A helical surface poses a chemical problem for a binder: its backbone hydrogen bonds are largely spoken for, so recognition depends mostly on matching its side chains. Here the surface mixes charged groups, hydrophobic patches and shallow spots at glycines. The target is the dimerisation/phosphoacceptor domain-containing protein of a Pedobacter signal transduction histidine kinase, possibly just one domain of it, and the binder is a nanobody.

Target sequence: MDRIEDRLLSMISHQVRRYLGNIKGIFIVIDASEPEEAAFAEMKGVLRESIECLEESIRRMEKELKDKIGAKN

Starting nanobody: QVQLQESGGGLVQAGGSLRLSCAASGGITNFIVMAWFRQAPGKAREFAAGISLDGSNIDYEDSVKGRFTISRDNAKNTMYLQMNSLKPEDTAVYYCAAGFNVDIDVGLEEPIFNYWGKGTQVTVSS

Computed backbone of the complex, before any changes:
């Protein structure tokens, strides 16, 4: 198995899906809440944090991939 | 603002028992997942036990299996950890954690938990 593909799969499984799971769960709770607007307002902070962490995880994956491509060039 | 408050810690002799509680209040408290983490002096915080909303998914760190029992009472917004046959190695600050992650098969690691308590000290003397 190619080392870079194994690393990317691990990062997807442990970093990207982790924060995506948070985002999905937050929306499930909001959808089940009444009033829905109040739940969204209360949960905006944890939702924002989850999105920011997801973005950072993607940036780390991009850097690692660029470093591997750069080492081959 | 959600708050998690641990209680039930203390000093106990080896072989003894303690029951920890974690009460949730101050906001939305129908957490999809809750867990206990612990941090021994000079060590990283580590997972001890976790439980899903309906109680159907329970997981334990290997060193506590058979001795610790996690449970939750959703009507009281409270999670419990019954700790039996305590050992000096169980000495740690125990933290309550709660979150909304739906993908718990990928592991119950610290980043999936949105809220944390301040911790309660458990000391097991030999």
């Amino acid at each position: 198995m190619d080392r870079i593909e194994d690393r990317l799969l691990s990062m997807i499984s442990h970093q990207v899906r982790r924060y995506l799971g948070n985002i999905k769960g937050i929306f499930i709770v909001i959808d089940a809440s009444e009033p829905e607007e109040a739940a969204f307002a209360e949960m905006k902070g944890v939702l924002r944090e989850s999105i920011e962490c997801l973005e950072e995880s993607i940036r780390r994956m991009e850097k690692e991939l660029k470093d591997k491509i750069g080492a081959k060039n | 603002q959600v708050q998690l408050q641990e209680s039930g810690g203390g000093l106990v002799q080896a072989g003894g028992s303690l029951r920890l509680s974690c009460a949730a209040s101050g906001g939305i408290t129908n957490f999809i997942v809750m867990a206990w983490f612990r941090q021994a002096p000079g060590k990283a915080r580590e997972f001890a036990a976790g439980i899903s909303l309906d109680g159907s998914n329970i997981d334990y760190e290997d060193s506590v299996k058979g001795r610790f029992t996690i449970s939750r009472d959703n009507a009281k917004n409270t999670m419990y950890l019954q700790m039996n046959s305590l050992k000096p190695e169980d000495t740690a600050v125990y933290y309550c954690a709660a979150g909304f992650n739906v993908d718990i098969d990928v592991g119950l690691e610290e980043p999936i938990f949105n809220y944390w308590g301040k911790g309660t000290q458990v000391t097991v003397s030999s």

All structures and binding effects described here are computed, not measured. Residues are numbered sequentially along each chain, without an antibody numbering scheme. Every edit is to the binder, and each mutant is compared with the parent sequence, meaning the best design so far. Target residues are marked as such.

## Mutant 1

Binder Ile28, in CDR1, rests against target Ala39, Glu42 and Met43, and hydrogen-bonds to Glu42 through backbone. Pro111, in CDR3, lies against target Arg18 and Tyr19. What follows from Ile28→Arg with Pro111→Trp?

Prediction: The mutant ranks worse, with no reliable binding pose. Both side chains grow and may crowd their sites, but their effects cannot be separated.

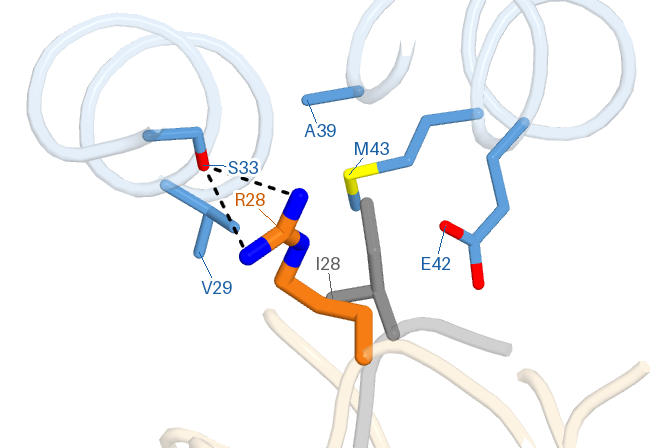
Ile28→Arg near target Ala39, Glu42 and Met43, with the old side chain gray, the new one orange and target residues blue. These views use one predicted model apiece and draw its polar contacts as dashes; the text counts only contacts that most of the models share.

## Mutant 2

Binder Asn30, in CDR1, grazes target Val29, while Tyr115, in CDR3, leans on target Val46. How do Asn30→Asp and Tyr115→Trp fare?

Prediction: The pair is inferior by the score, and its placement is uncertain. A charge beside valine or an oversized ring could be responsible.

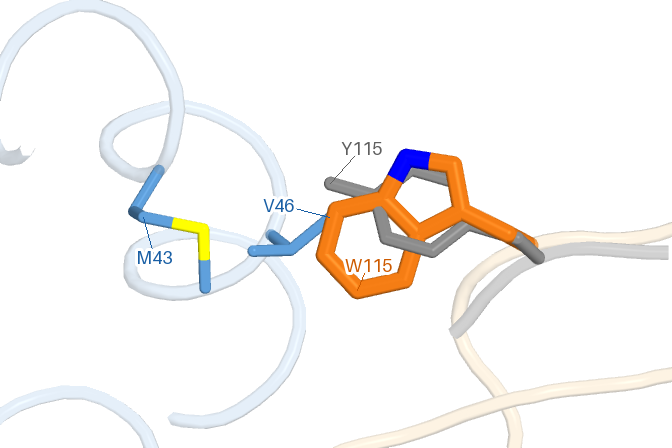
Tyr115→Trp beside target Met43 and Val46.

## Mutant 3

What if Tyr115→Trp, over target Val46, is paired with Ile28→Thr at the target's Ala39, Glu42 and Met43 patch?

Prediction: This mutant also comes out behind, without a dependable pose. Threonine offers less hydrophobic surface, though the tryptophan may be the cause.

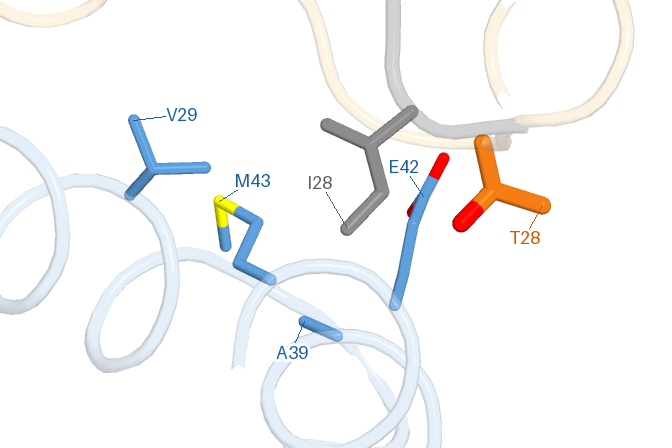
Ile28→Thr among target Val29, Ala39, Glu42 and Met43.

## Mutant 4

Binder Phe100, in CDR3, covers target Gly25, Ile26, Val29 and Met43, and Tyr115 meets target Val46. What do Phe100→Pro and Tyr115→Thr do?

Prediction: They are predicted to diminish binding, and no convincing pose emerges. Removing both rings probably leaves hydrophobic surface uncovered.

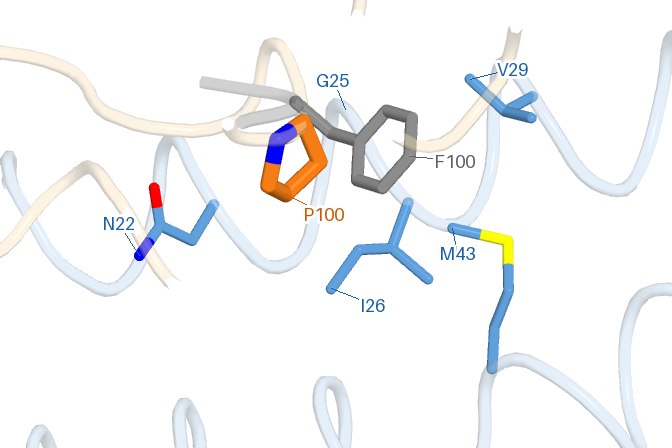
Phe100→Pro, laid onto the earlier design's pose, near target Gly25, Ile26, Val29 and Met43.

## Mutant 5

Binder Asn101, in CDR3, sits against target Gly21 and Asn22, hydrogen-bonding to Asn22 and the Arg18 backbone. How does Asn101→Phe fare with Tyr115→Lys, beside target Val46?

Prediction: The mutant ranks far worse and cannot be placed with confidence. Phenylalanine cannot reproduce the amide's hydrogen bonds, and lysine brings charge to a nonpolar contact, so either may hurt.

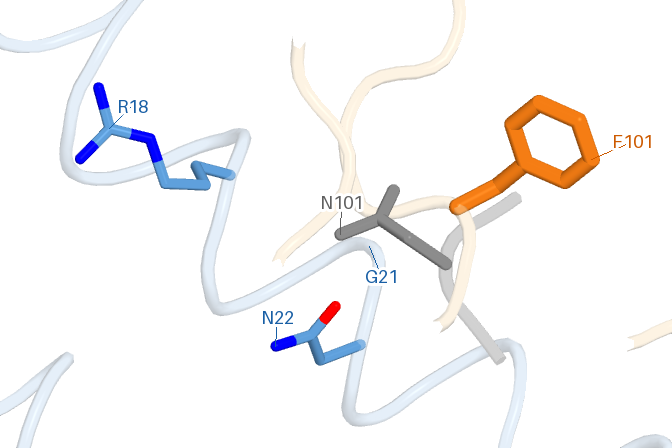
Asn101→Phe, laid onto the earlier design's pose, with target Arg18, Gly21 and Asn22.

## Mutant 6

Binder Ile28 touches target Ala39, Glu42 and Met43, and Tyr115 touches target Val46. What comes of Ile28→Tyr with Tyr115→Pro?

Prediction: The result is inferior by the score, again with an unresolved pose. Tyrosine may fit poorly, or proline may distort the end of CDR3.

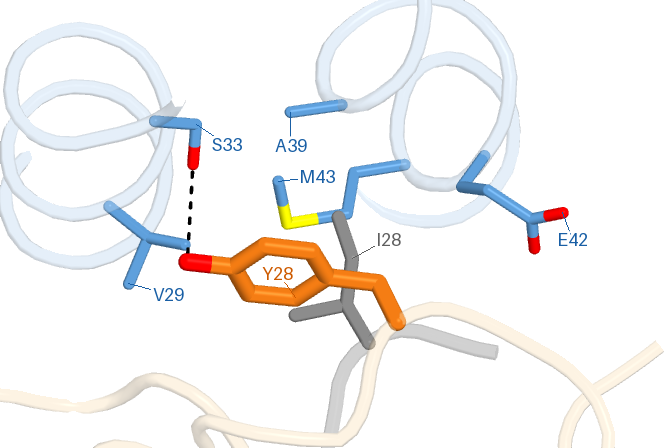
Ile28→Tyr near target Val29, Ala39, Glu42 and Met43.

## Mutant 7

Binder Pro111 contacts target Arg18 and Tyr19, and its neighbor Ile112 also meets that arginine. What is the effect of Pro111→Val and Ile112→Ser?

Prediction: The mutant ranks better and becomes the parent sequence. Val111 stays against target Arg18, Ser112 only brushes target Arg18 and Asn22, and binder Ile28 gains target Val29. However, binder Asp103 loses target Gly21 and its salt bridge to Lys24, and Tyr115 leaves target Val46. These contacts do not explain the gain; the loop may simply sit more comfortably.

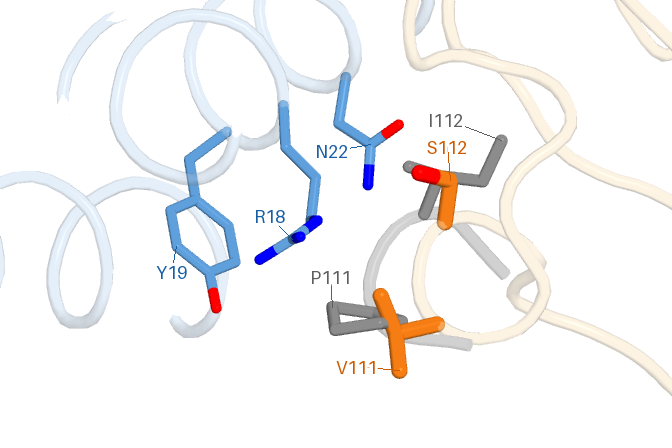
Pro111→Val and Ile112→Ser beside target Arg18, Tyr19 and Asn22.

## Mutant 8

In CDR1, binder Asn30 skims target Val29, Ala32 and Ser33, while binder Ile32 rests on target Gly25 and Val29. How do Asn30→Arg and Ile32→Phe compare?

Prediction: The modelled interface deteriorates. Arg30 hydrogen-bonds to the target Ala32 backbone, and Phe32 meets target Gly25 and Ile28. Binder Ile28 loses its backbone hydrogen bond to target Glu42, suggesting an unhelpful shift of CDR1.

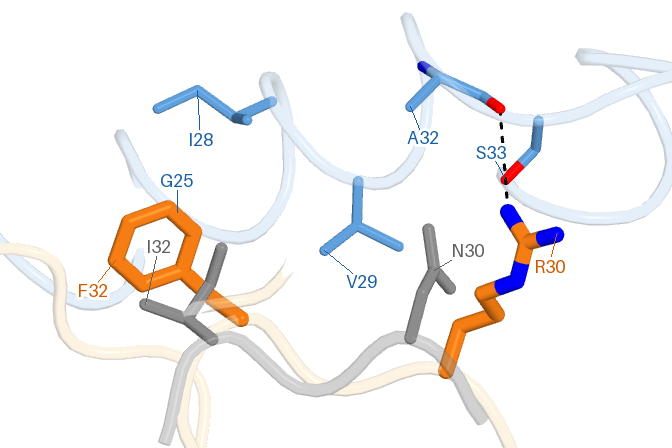
Ile32→Phe and Asn30→Arg along target Gly25, Ile28, Val29, Ala32 and Ser33.

## Mutant 9

Binder Phe100 covers target Gly25, Ile26, Val29 and Met43, whereas Asn114, in CDR3, hardly reaches target Asn22 and Val46. What happens with Phe100→Tyr and Asn114→Leu?

Prediction: The pair comes out behind. Leu114 settles against target Asn22, Ile26 and Val46, but Tyr100 lacks the Ile26 contact. Elsewhere the binder gains backbone hydrogen bonds to target Arg18 and loses contacts with target Arg17. This mixed exchange gives no clear explanation.

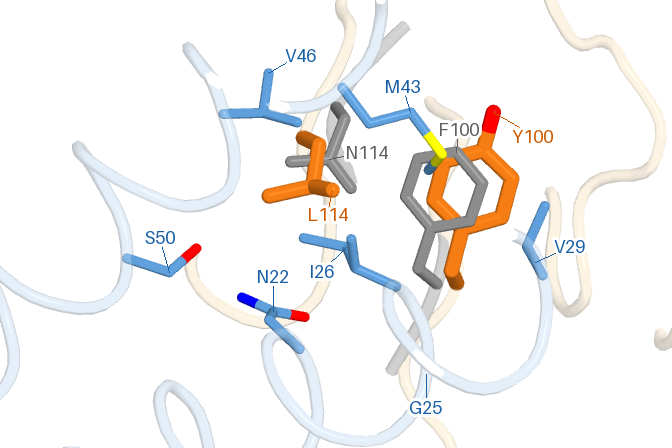
Phe100→Tyr and Asn114→Leu around target Asn22, Ile26, Val29, Met43 and Val46.

## Mutant 10

Binder Ile28 now touches target Val29, Ala39, Glu42 and Met43. Glu109, in CDR3, hydrogen-bonds to target His14 and forms a salt bridge with target Arg18. What about Ile28→Leu with Glu109→Tyr?

Prediction: The mutant is far inferior by the score, with no trustworthy pose. Altered branching at position 28 or the lost charge at 109 could contribute.

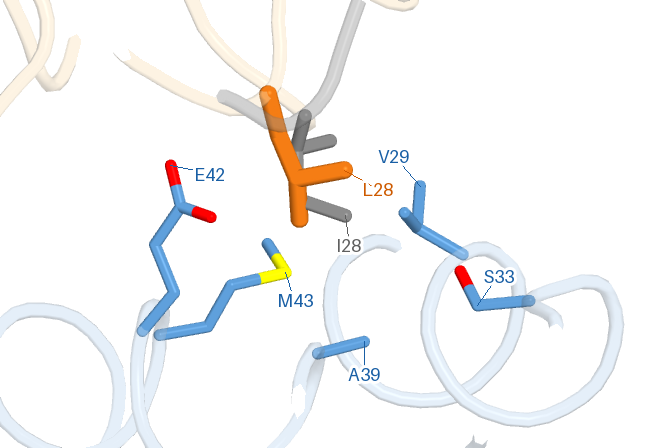
Ile28→Leu near target Val29, Ala39, Glu42 and Met43.

## Mutant 11

Binder Ile32 lies on target Gly25 and Val29, and Asn114 grazes target Asn22 and Val46. How do Ile32→Phe and Asn114→Leu behave together?

Prediction: They are predicted to boost binding, and both enter the parent sequence. Phe32 covers target Ile28 and Val29, while Leu114 reaches target Asn22, Ile26 and Val46. Binder Val111 adds a backbone hydrogen bond to target Asn22, although contacts with target Arg17 disappear. Fuller hydrophobic coverage is a likely reason. Each edit ranks worse with a different partner in mutants 8 and 9, so a poor pair need not condemn both members.

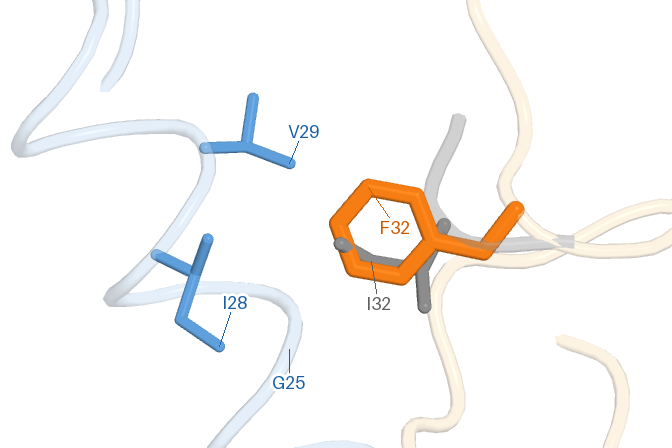
Ile32→Phe beside target Gly25, Ile28 and Val29.

## Mutant 12

Binder Phe100 contacts target Gly25, Val29 and Met43, and Leu114 contacts target Asn22, Ile26 and Val46. Where do Phe100→Pro and Leu114→Ile lead?

Prediction: The mutant falls far behind and has no settled pose. Proline removes the aromatic ring and constrains the backbone, a plausible cost, though isoleucine's shape may also matter.

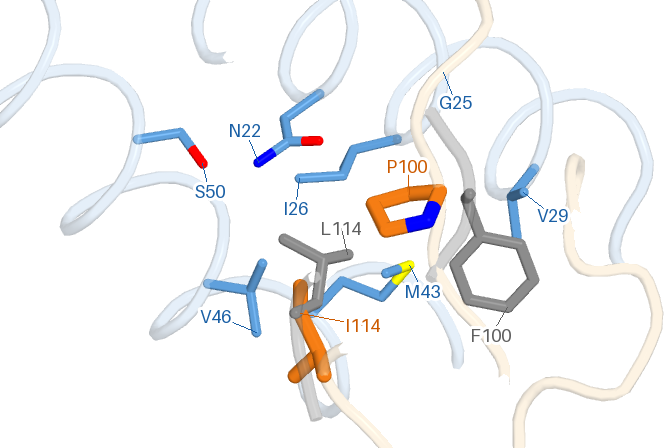
Phe100→Pro and Leu114→Ile near target Gly25, Ile26, Val29, Met43 and Val46.

## Mutant 13

In CDR3, binder Val102 rests on target Gly21 and Lys24, sharing a backbone-to-backbone hydrogen bond with the glycine. Phe113 only brushes target Asn22. What do Val102→Ala and Phe113→Leu change?

Prediction: The modelled interface deteriorates sharply. Ala102 keeps the hydrogen bond but loses the packing, and Leu113 makes no stable target contact. Binder Phe100 also leaves target Gly25, and Val111 loses its bond to target Asn22. Valine's bulk may seat the loop, or Phe113 may support it from within.

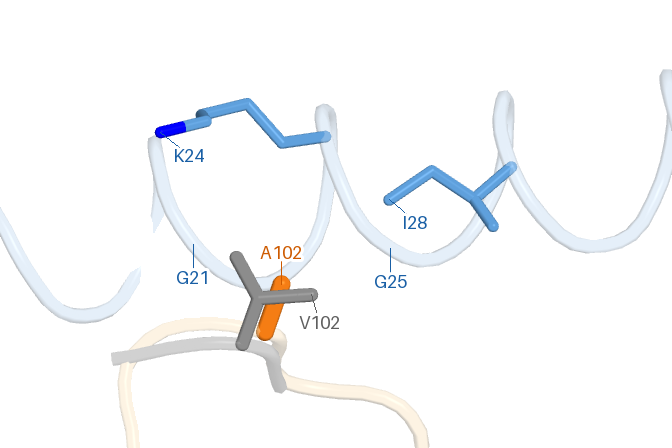
Val102→Ala beside target Gly21, Lys24 and Gly25.

## Mutant 14

Binder Glu109 hydrogen-bonds to target His14 and pairs with target Arg18, while Leu114 sits against target Asn22, Ile26 and Val46. How do Glu109→Tyr and Leu114→Gln rank?

Prediction: They rank worse. Tyr109 touches the same residues without the polar bonds. Gln114 hydrogen-bonds to target Asn22 and keeps Val46 but loses Ile26. The new bond apparently fails to repay these losses.

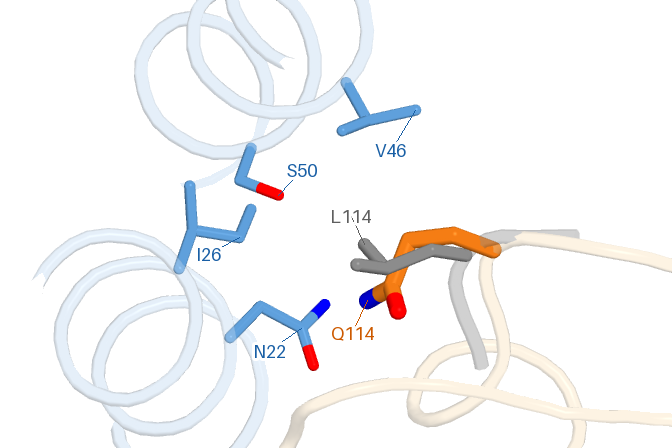
Leu114→Gln among target Asn22, Ile26, Val46 and Ser50.

## Mutant 15

Binder Phe100 lies over target Gly25, Val29 and Met43, and Phe113 skims target Asn22. What results from Phe100→Tyr with Phe113→Met?

Prediction: The score is essentially unchanged, and the parent sequence stays. Tyr100 preserves the ring's contacts, while Met113 has no lasting hold on the target. The binder regains target Arg17 but loses packing on His14 and Tyr19, changes that may cancel out.

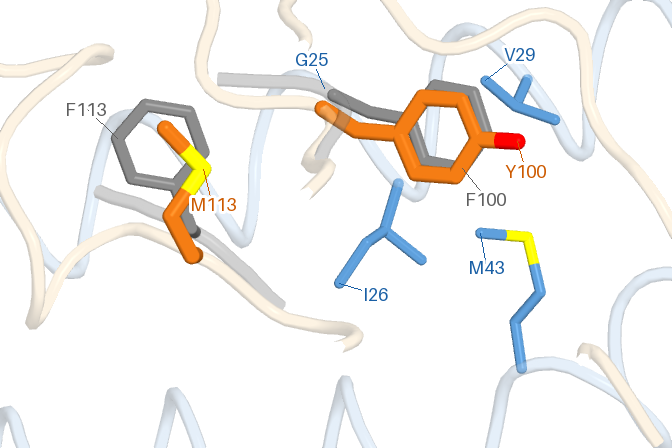
Phe100→Tyr over target Gly25, Ile26, Val29 and Met43.

## Mutant 16

What if Phe100→Tyr, over target Gly25, Val29 and Met43, accompanies Leu114→His, where leucine touches target Asn22, Ile26 and Val46?

Prediction: The pair is predicted to diminish binding greatly, leaving no credible pose. Since tyrosine is tolerated in mutant 15, suspicion falls on the polar, rigid histidine in a largely hydrophobic spot.

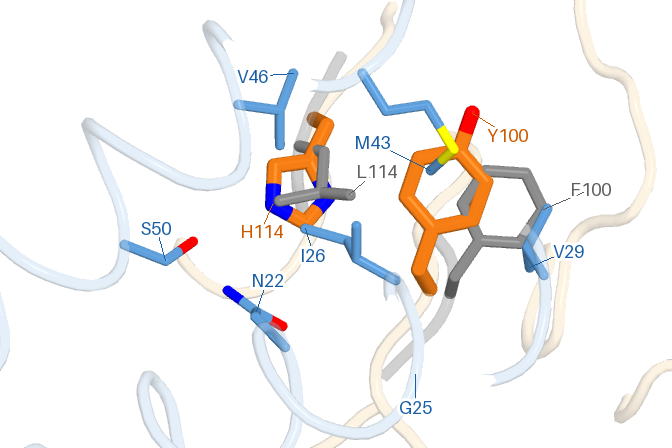
Phe100→Tyr and Leu114→His around target Asn22, Ile26, Val29, Met43 and Val46.

## Mutant 17

In CDR3, binder Val106 lies against target Arg18 and hydrogen-bonds to it through backbone, while Ser112 grazes target Arg18 and Asn22. How do Val106→Phe and Ser112→Ala fare?

Prediction: The mutant comes out ahead and becomes the parent sequence. Phe106 rests on target Arg17, and Ala112 fits against target Arg18 and Tyr19 with a backbone hydrogen bond to Asn22. Binder Asp103 recovers target Gly21 and the Lys24 salt bridge, while Glu109 lets go of target His14 and Arg18. Aromatic rings pair well with arginine, and alanine may let the loop nestle closer, but neither edit is isolated.

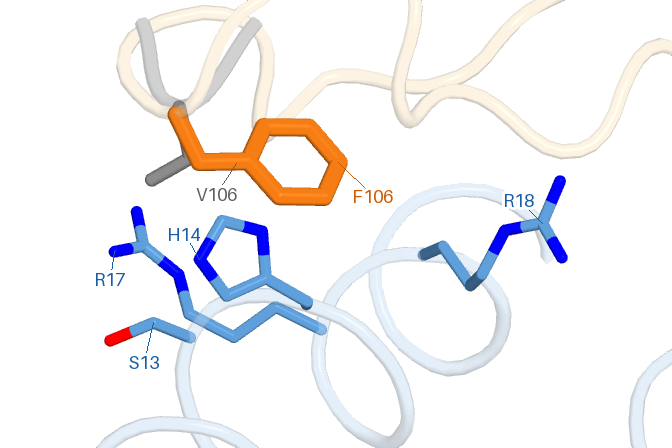
Val106→Phe near target His14, Arg17 and Arg18.

## Mutant 18

Binder Phe32 spans target Gly25, Ile28 and Val29, and Phe100 meets target Gly25, Val29 and Met43. What follows from Phe32→Met with Phe100→Tyr?

Prediction: The mutant ranks far worse. Tyr100 keeps its contacts, but Met32 retains only target Ile28, and binder Val102 loses its packing on target Gly21. A flexible chain probably covers this shallow surface less well than a flat ring.

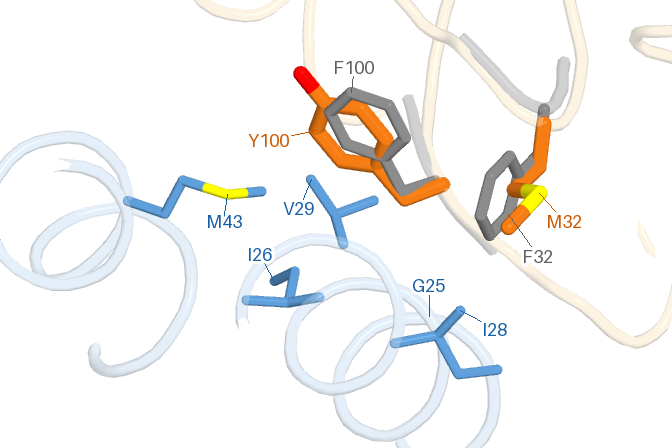
Phe100→Tyr and Phe32→Met near target Gly25, Ile28, Val29 and Met43.

## Mutant 19

In the updated parent sequence, Phe100 still touches target Gly25, Val29 and Met43, and Leu114 target Asn22, Ile26 and Val46. What do Phe100→Tyr and Leu114→His do in this setting?

Prediction: The mutant is far inferior by the score, and its pose is unreliable. As in mutant 16, histidine is the likelier mismatch.

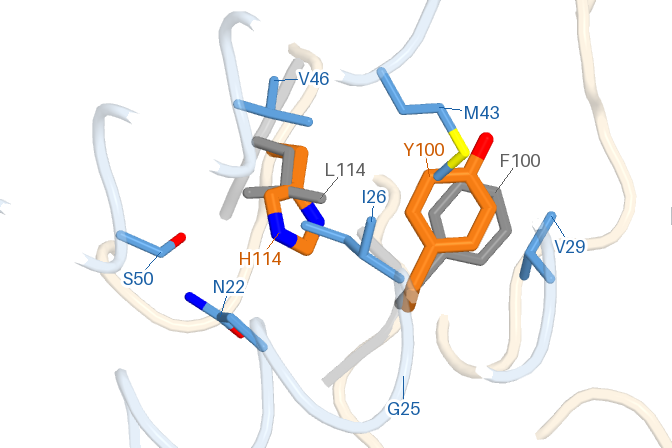
Phe100→Tyr and Leu114→His beside target Asn22, Ile26, Val29, Met43 and Val46.

## Reading the interface

The best design is mutant 17, which ranks far better than the start and has a confidently predicted interface. It carries Ile32→Phe, Val106→Phe, Pro111→Val, Ile112→Ala (by way of serine) and Asn114→Leu.

Final nanobody: QVQLQESGGGLVQAGGSLRLSCAASGGITNFFVMAWFRQAPGKAREFAAGISLDGSNIDYEDSVKGRFTISRDNAKNTMYLQMNSLKPEDTAVYYCAAGFNVDIDFGLEEVAFLYWGKGTQVTVSS

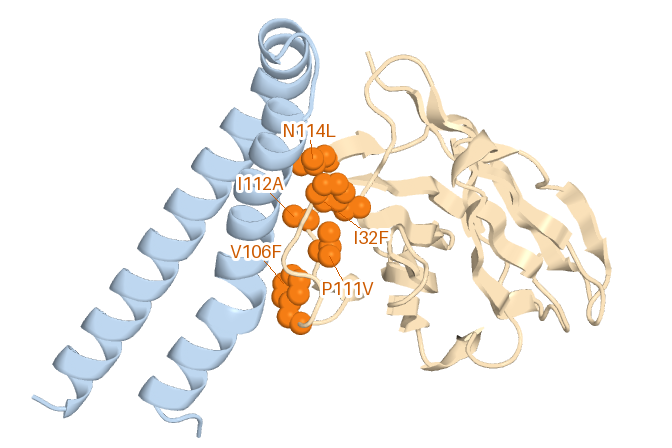
The whole final complex, with the target pale blue, the binder pale orange and side chains that differ from the start as orange spheres.

The predictions favor hydrophobic cover for the target's Gly25, Ile26, Ile28, Val29, Met43 and Val46. Flat rings at binder positions 32 and 100 and leucine at 114 supply it, flanked by Tyr115 on target Val46 and binder Ile28 near target Ala39 and Glu42.

Along the target's more polar stretch, they favor binder Asn101 bonding to target Arg18 and Asn22, Val102 against target Gly21, and acidic Asp103 pairing with target Arg17 and Lys24. A ring at binder position 106 and compact nonpolar residues at 111 and 112 complete the fit.

They disfavor proline at binder position 100, polar residues at 114, methionine at 32, a shortened side chain at 102, and the replacements tried at 28, 101, 109 and 115. Because every edit comes paired with another, these preferences are firmer for the combinations than for any single residue.